A site that mixes exposed hydrophobic side chains with charged and polar ones poses a chemical problem: a binder must cover the greasy surface without leaving polar groups buried and unpaired. Here the site lay on a largely helical face of an XRE family transcriptional regulator from Clostridia, and the binder was a nanobody. All structures and effects described below come from computational prediction, and real binding may differ.

Target sequence: MNNTLGDKIKHLLFLRSMKQADLVKVSGVSKATISELINNKQKNPSIETIEKIAKALRVSPLYFLEENAVTPLEVAPHLPQHIREFILNSENMDYIVLAHKLKSKNLPVEVMEKIIESYESLIQNKKYANS

Starting nanobody: QVQLVESGGGLVQAGGSLRLSCAASESISSIDFMGWFRQAPGPEREFVATIAIKSGTTYYRNSVKGRFTISRDNAKNTVYLQMNNMKPEDTAVYYCAAPGPSEGNPDDEDIYWGQGTQVTVSS

Folding the sequences together gives this model.
Amino acid sequence: MNNTLGDKIKHLLFLRSMKQADLVKVSGVSKATISELINNKQKNPSIETIEKIAKALRVSPLYFLEENAVTPLEVAPHLPQHIREFILNSENMDYIVLAHKLKSKNLPVEVMEKIIESYESLIQNKKYANS
Amino acid sequence: QVQLVESGGGLVQAGGSLRLSCAASESISSIDFMGWFRQAPGPEREFVATIAIKSGTTYYRNSVKGRFTISRDNAKNTVYLQMNNMKPEDTAVYYCAAPGPSEGNPDDEDIYWGQGTQVTVSS
């Protein structure tokens, strides 16, 4: 199927009337890496590489992060609207990339939740200290 | 070097329909994408619709979704744009496009364009 990372990059280049050389220049990703991705010779690029290409092509990194699964958009009709809007909003890309990074490192969600709780406690104490 | 020939342009009343054709000089089965772009009086061509030739997957500019349909016929090496419920803002020269190898650098890709076909929508 035409759902590989390389096919998606080619499609966006065509839609944006961009050449491969333009993507190299704007993204800062090497010509060799972009060529390998477009020709489906590299299938597991780093998160940083995906972020650079997505920024250069002005799309959500989610368009590229699917490897072997239904795209987020195909699953998105089953999610609450506010979650769909969060996922599709480009301003939230750093949070989405962070979530992918946490999963790729096999970090337990429970530990991440405890870190968030500790931070919230810290902020609450800071408010009282300033009063 | 693929050559693209558009046809089917003309004058149509608002609310009417028109079908554009883009015949390719070579087989389109090895081409990744083909598409339609348009240029009104002004500096830039804008994307209208694309189709991935192998999968048939389509993508549309938001302003034409639900009104325009891109399709292909691999046996005839032709891509079509069916334009329904046309509006005066659809008035433009419509160009067919496909990627292909650059003449000076075969490792790079250029976009090959047809000569364009005028579409005019009167109110």

Residues are numbered sequentially along each chain, without an antibody numbering scheme. At the start, nanobody F33, F37, T50, A97, P99 and I111 surrounded the target's F14, while nanobody F47 and Y59 lay against its L15. Each mutant was compared with the parent sequence, the best design up to that point. All edits were in the nanobody.

## Mutant 1: positions 50 and 110

The edits were T to D at position 50 in CDR2 and D to R at position 110 in CDR3. T50 had hydrogen-bonded to target H11 and touched F14, while D110 had formed a salt bridge with target K19.

The mutant ranked about level with the parent sequence, which was retained. D50 preserved the hydrogen bond, R110 found no lasting partner, and nanobody E109 reached the backbone of target Q20. The salt bridge seemed dispensable, although other changes may have offset its loss.

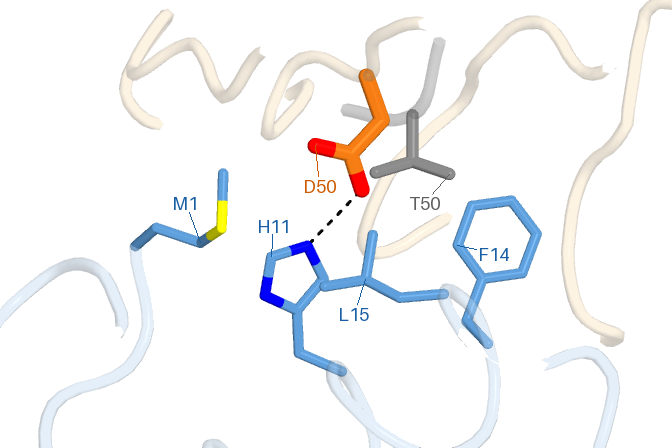
T to D at position 50 near target H11, F14 and L15, with the old side chain gray, the new one orange and target residues blue. In every panel, a dashed line is a polar contact in that particular model; the text follows the consensus of the predictions, so the two can differ.

## Mutant 2: positions 32 and 99

D to H at position 32 in CDR1 was paired with P to L at position 99 in CDR3. D32 had made a salt bridge with target K10, and P99 had rested on F14.

The predicted effect was positive, and this became the parent sequence. Both new residues lay against K10, L99 also covered F14, and nanobody E109 met target I38. Lysine has a long hydrocarbon stem, and covering it may have been worth more than pairing its charge. Neither edit could be credited alone.

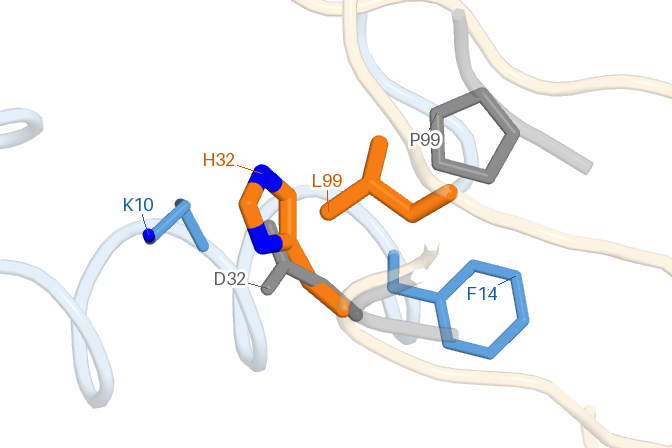
D to H at position 32 and P to L at position 99, beside target K10 and F14.

## Mutant 3: position 32

H to N at position 32 replaced the ring that leaned on target K10 with a small amide.

This mutant ranked worse and was dropped. N32 only grazed K10, and nanobody E109 left target I38. Asparagine probably offered too little surface to cover the lysine.

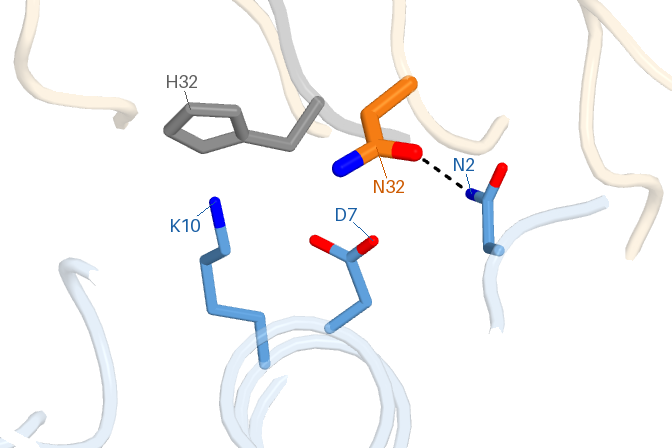
H to N at position 32, near target N2, D7 and K10.

## Mutant 4: positions 101 and 110

The edits were P to N at position 101 and D to E at position 110. Neither CDR3 residue consistently touched the target in the parent sequence.

The predicted effect was strongly negative, and both edits were discarded. The nanobody could no longer be placed reliably. Direct contacts did not explain this, though the loop's shape may have changed.

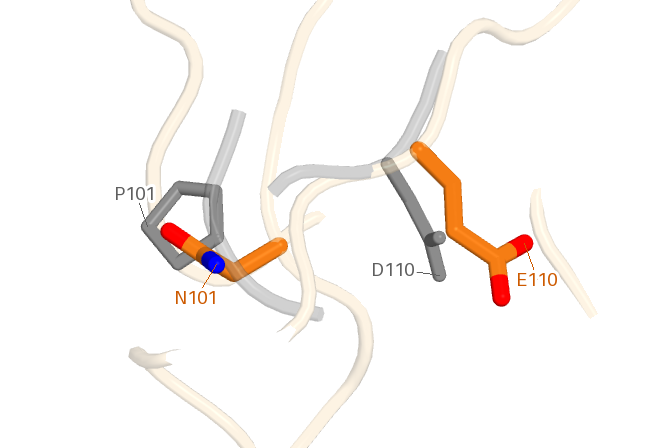
P to N at position 101 and D to E at position 110, with no target residue near enough to draw.

## Mutant 5: position 99

L to D at position 99 put a carboxylate where leucine had bridged target K10 and F14.

The mutant ranked worse, so leucine stayed. D99 touched F14 but formed no salt bridge with K10. The nanobody shifted, restoring its D110 pairing with target K19 while its Y59 left target L15. A short, charged side chain was probably a poor match for this nonpolar surface.

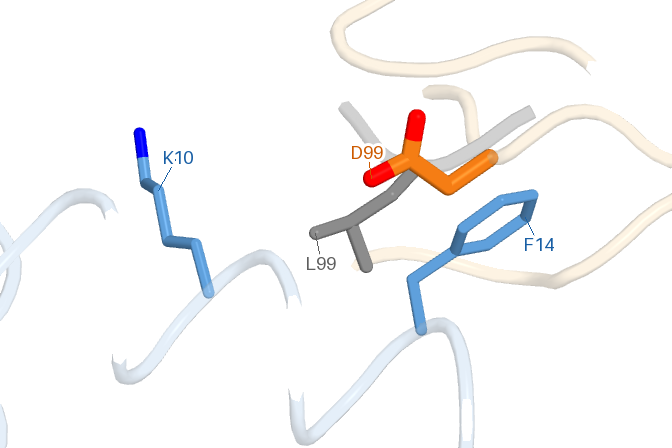
L to D at position 99, beside target K10 and F14.

## Mutant 6: positions 32, 33, 99 and 109

This mutant combined H to R at position 32, F to Y at position 33, L to M at position 99 and E to V at position 109. H32, F33 and L99 had all touched target K10, with F33 also covering H11 and F14, and L99 covering F14. E109 had lain against target I38.

It ranked better, and all four edits entered the parent sequence. R32 formed a salt bridge with target D7, though close to the like charge of K10. Y33 added a hydrogen bond to the D7 backbone, and M99 extended to target L13. V109 pressed against K10 and hydrogen-bonded through its backbone to target Q20, which nanobody D108 also engaged. Fuller burial of the K10 stem was a plausible benefit, but the contributions could not be separated here.

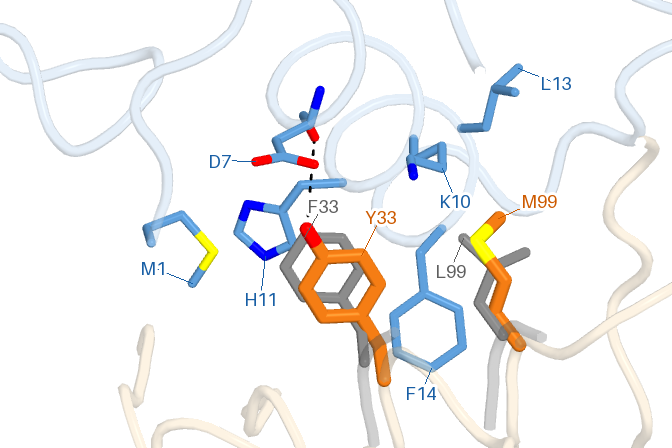
F to Y at position 33 and L to M at position 99, among target D7, K10, H11, L13 and F14.

## Mutant 7: positions 33 and 107

Y to Q at position 33 accompanied D to L at position 107. Y33 had spanned target D7, K10, H11 and F14, and D107 had made a backbone hydrogen bond with target N39.

The pair ranked far worse and was set aside. No dependable binding arrangement emerged. Losing the broad aromatic ring was a likely cause, though leucine might also have disturbed CDR3.

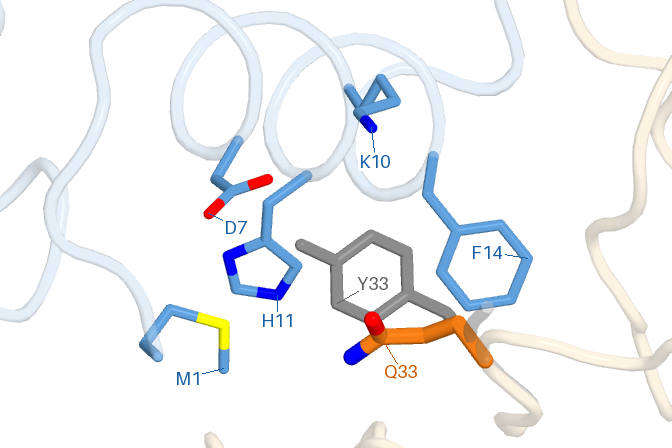
Y to Q at position 33, overlaid on the parent's pose near target D7, K10, H11 and F14.

## Mutant 8: position 57

T to V at position 57 exchanged a hydroxyl for a methyl group on a CDR2 residue that just brushed target M1.

The predicted effect was neutral, and threonine was kept. V57 made no persistent contact, suggesting that this peripheral position contributed little.

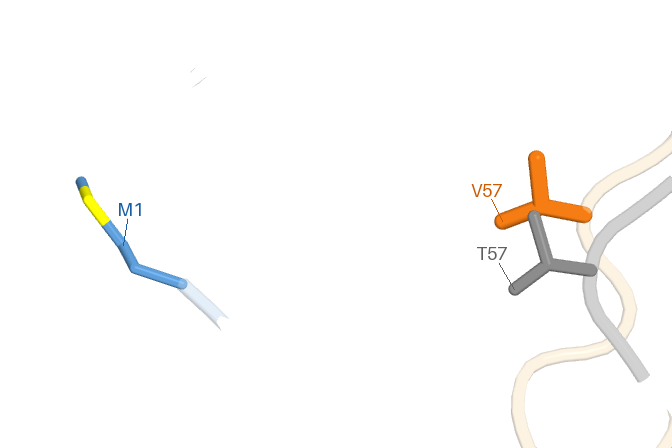
T to V at position 57, near target M1.

## Mutant 9: position 109

V to S at position 109 altered the residue that lay against target K10 and held Q20 through its backbone.

A large negative effect was predicted, so valine remained. S109 lost its hold on the target, nanobody Y59 left target L15 and P72, and the bond from nanobody D107 to target N39 disappeared. Serine has the same backbone groups, so valine's nonpolar branches had probably anchored the loop where those bonds could form.

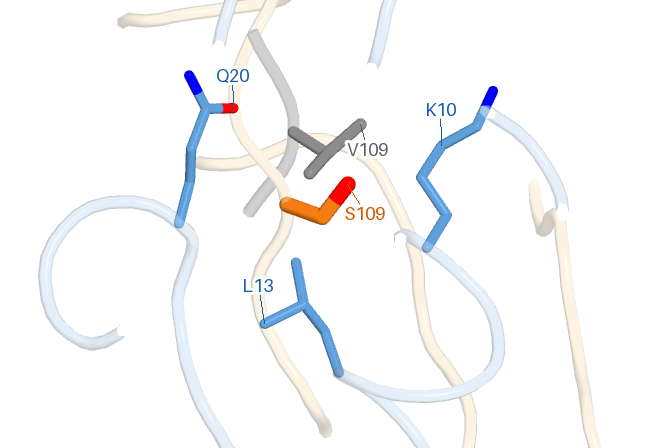
V to S at position 109, near target K10, L13 and Q20.

## Mutant 10: position 50

T to Y at position 50 enlarged the residue that hydrogen-bonded to target H11 and touched F14.

This ranked much worse and was not kept. Y50 maintained both interactions, but nanobody Y59 lost target L15 and P72. Since the compact aspartate had been tolerated in mutant 1, the ring's bulk was the likely problem.

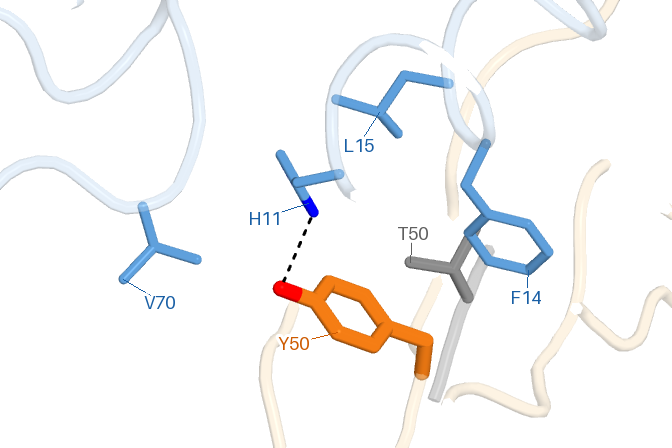
T to Y at position 50, among target H11, F14, L15 and V70.

## Mutant 11: positions 33 and 99

The edits were Y to I at position 33 and M to V at position 99. Both old residues had covered target K10 and F14, with Y33 also reaching D7 and H11, and M99 reaching L13.

The predicted effect was sharply negative, leaving the parent sequence unchanged. The complex had no trustworthy pose. Both replacements were hydrophobic, but their shorter, branched shapes may have left gaps.

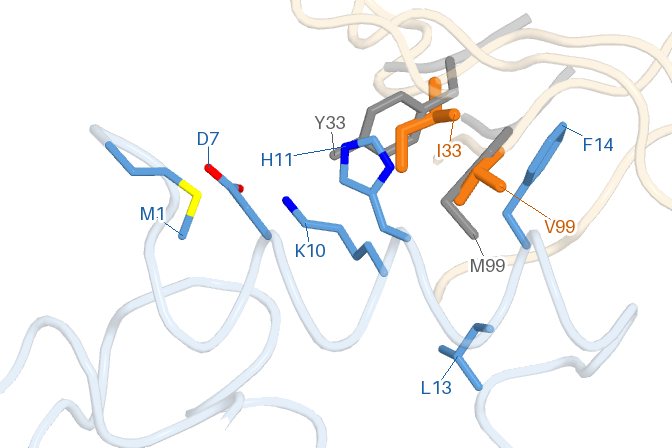
Y to I at position 33 and M to V at position 99, near target K10, H11, L13 and F14.

## Mutant 12: position 99

M to V at position 99 was made alone, shortening the side chain that stretched across target K10, L13 and F14.

It ranked far worse and was discarded, again with the nanobody's placement uncertain. This edit was therefore enough to account for the previous result. Valine probably lacked the reach of leucine or methionine, and its branch next to the backbone may have fitted less well than even the original proline.

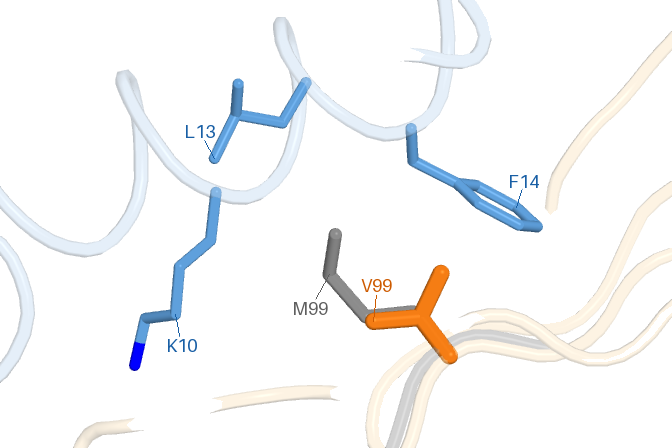
M to V at position 99, overlaid on the parent's pose beside target K10, L13 and F14.

## Mutant 13: positions 32 and 99

R to H at position 32 was combined with M to D at position 99. R32 had paired with target D7, and M99 had covered K10, L13 and F14.

The combination ranked much worse and was not carried forward. No convincing complex was predicted. Aspartate was the likelier cause, given its negative effect in mutant 5.

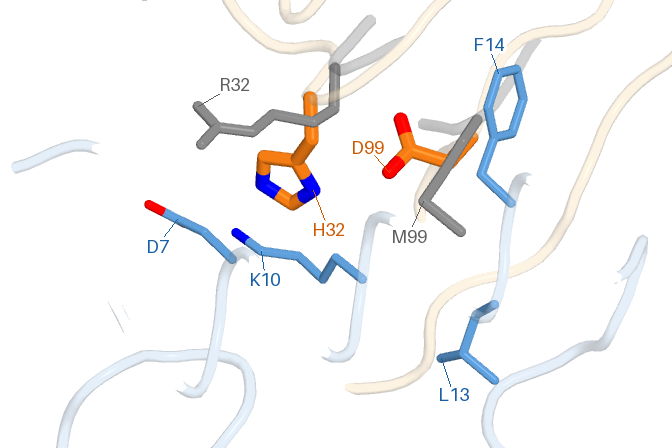
R to H at position 32 and M to D at position 99, near target D7, K10, L13 and F14.

## Mutant 14: position 32

R to H at position 32 was the only edit. Arginine had formed a salt bridge with target D7 while sitting close to the positive charge of K10.

The predicted effect was positive, giving a new parent sequence. H32 settled against K10. A mostly neutral ring probably covered the lysine without repelling it, which outweighed the lost salt bridge. The result also pointed to aspartate as the trouble in mutant 13.

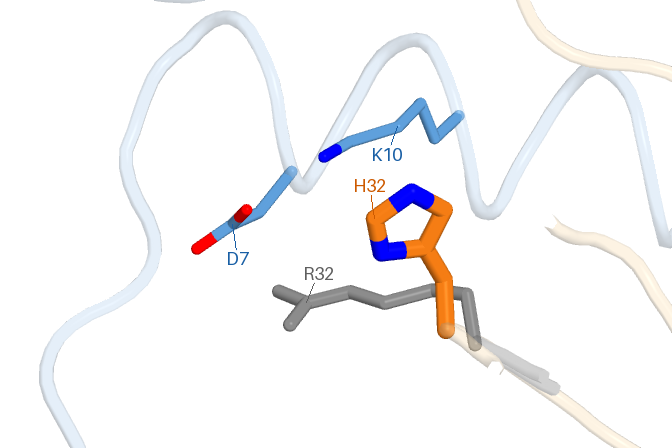
R to H at position 32, beside target D7 and K10.

## Mutant 15: position 33

Y to F at position 33 removed the hydroxyl that bonded to the backbone of target D7, from a ring lying on K10, H11 and F14.

The ranking hardly moved, and tyrosine stayed. F33 preserved the ring contacts, so these apparently mattered more than the hydrogen bond.

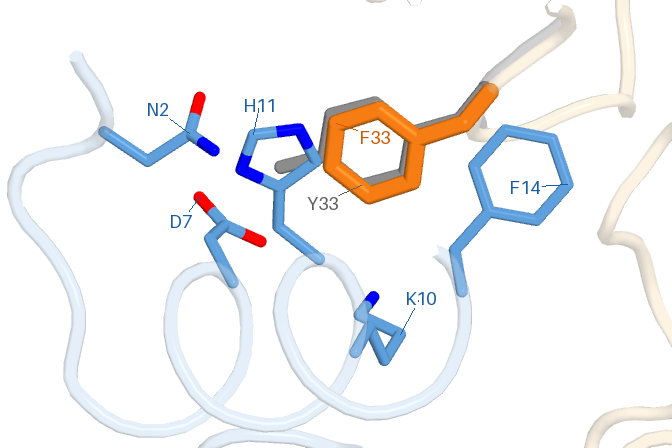
Y to F at position 33, among target N2, D7, K10, H11 and F14.

## Mutant 16: positions 33 and 101

Y to F at position 33 was joined by P to N at position 101. Y33 had touched target D7, K10, H11 and F14, whereas P101 had no regular partner.

The predicted effect was negligible, and neither edit was adopted. F33 packed as before, N101 stayed free, and nanobody D107 gained a backbone hydrogen bond with target S35. Proline was thus dispensable here, so mutant 4 may have suffered from its other edit or its different parent sequence.

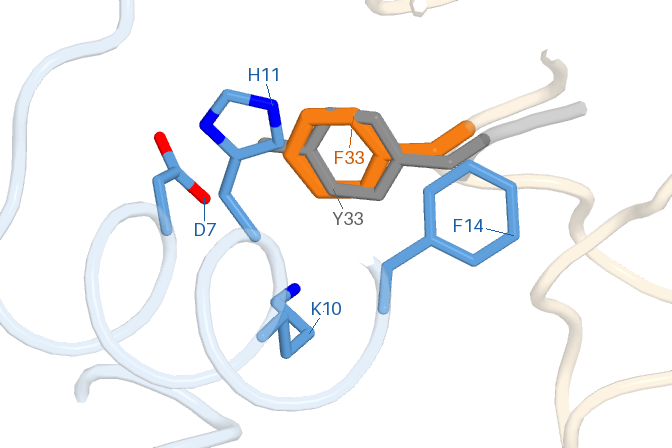
Y to F at position 33, beside target D7, K10, H11 and F14.

## Mutant 17: positions 59, 97, 107 and 108

The edits were Y to N at position 59, A to G at position 97, and D to S at positions 107 and 108. On the target, Y59 had covered H11, L15 and T71, A97 had touched F14, and D107 and D108 had hydrogen-bonded to N39 and Q20, respectively.

The mutant ranked far worse and was dropped. The nanobody moved, N59 had no stable contact, G97 scarcely reached F14, and both serines lay by target D7, with S108 hydrogen-bonding to it. Trimming several supports at once probably loosened the interface, but no single edit could be blamed.

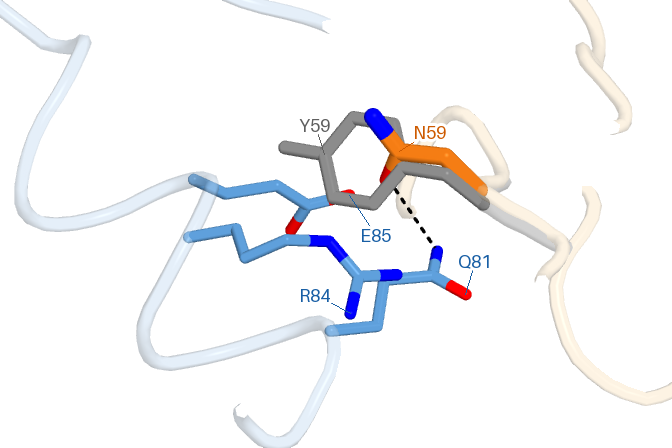
Y to N at position 59, with the parent overlaid on the mutant's pose near target Q81, R84 and E85.

## Mutant 18: positions 33, 34, 35 and 107

This mutant carried Y to R at position 33, M to I at position 34, G to T at position 35 and D to G at position 107. Y33 had spanned target D7, K10, H11 and F14, M34 and G35 had skimmed F14, and D107 had bonded to N39.

The predicted effect was strongly negative, and the parent sequence stood. The nanobody found no reliable position. Arginine may have repelled K10 and threonine may have crowded F14, but neither was tested alone.

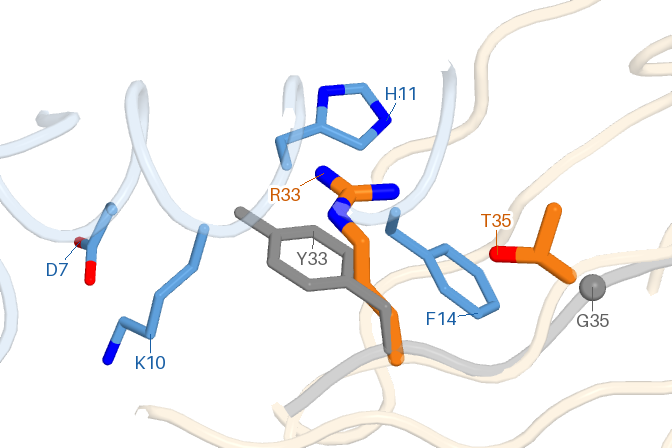
Y to R at position 33 and G to T at position 35, overlaid on the parent's pose near target D7, K10, H11 and F14.

## The resulting design

Mutant 14 was the best overall, ranking far better than the start with a confidently predicted interface. Its net edits were D to H at position 32, F to Y at position 33, P to M at position 99 and E to V at position 109.

Final nanobody: QVQLVESGGGLVQAGGSLRLSCAASESISSIHYMGWFRQAPGPEREFVATIAIKSGTTYYRNSVKGRFTISRDNAKNTVYLQMNNMKPEDTAVYYCAAMGPSEGNPDDVDIYWGQGTQVTVSS

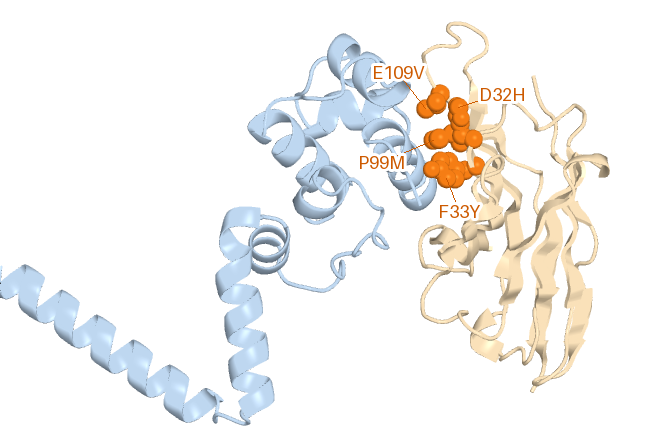
The final complex, with the target pale blue, the nanobody pale orange and side chains that differ from the start shown as orange spheres.

The predictions favored a binder that enclosed target F14 and covered the stem of K10. On the nanobody, this meant histidine at position 32, an aromatic ring at 33, a hydrophobic side chain with the reach of methionine or leucine at 99, and valine at 109. A compact residue at 50 supplied a hydrogen bond to target H11. Nanobody F47 and Y59 covered target L15, while positions 107 to 109 fastened CDR3 to target N39 and Q20.

The predictions disfavored asparagine or arginine at 32, valine or aspartate at 99, serine at 109 and a bulky ring at 50. Designs that gave up salt bridges for close packing around K10 ranked better, which suggested that a well-fitted nonpolar surface mattered more to predicted binding here than pairing every charge.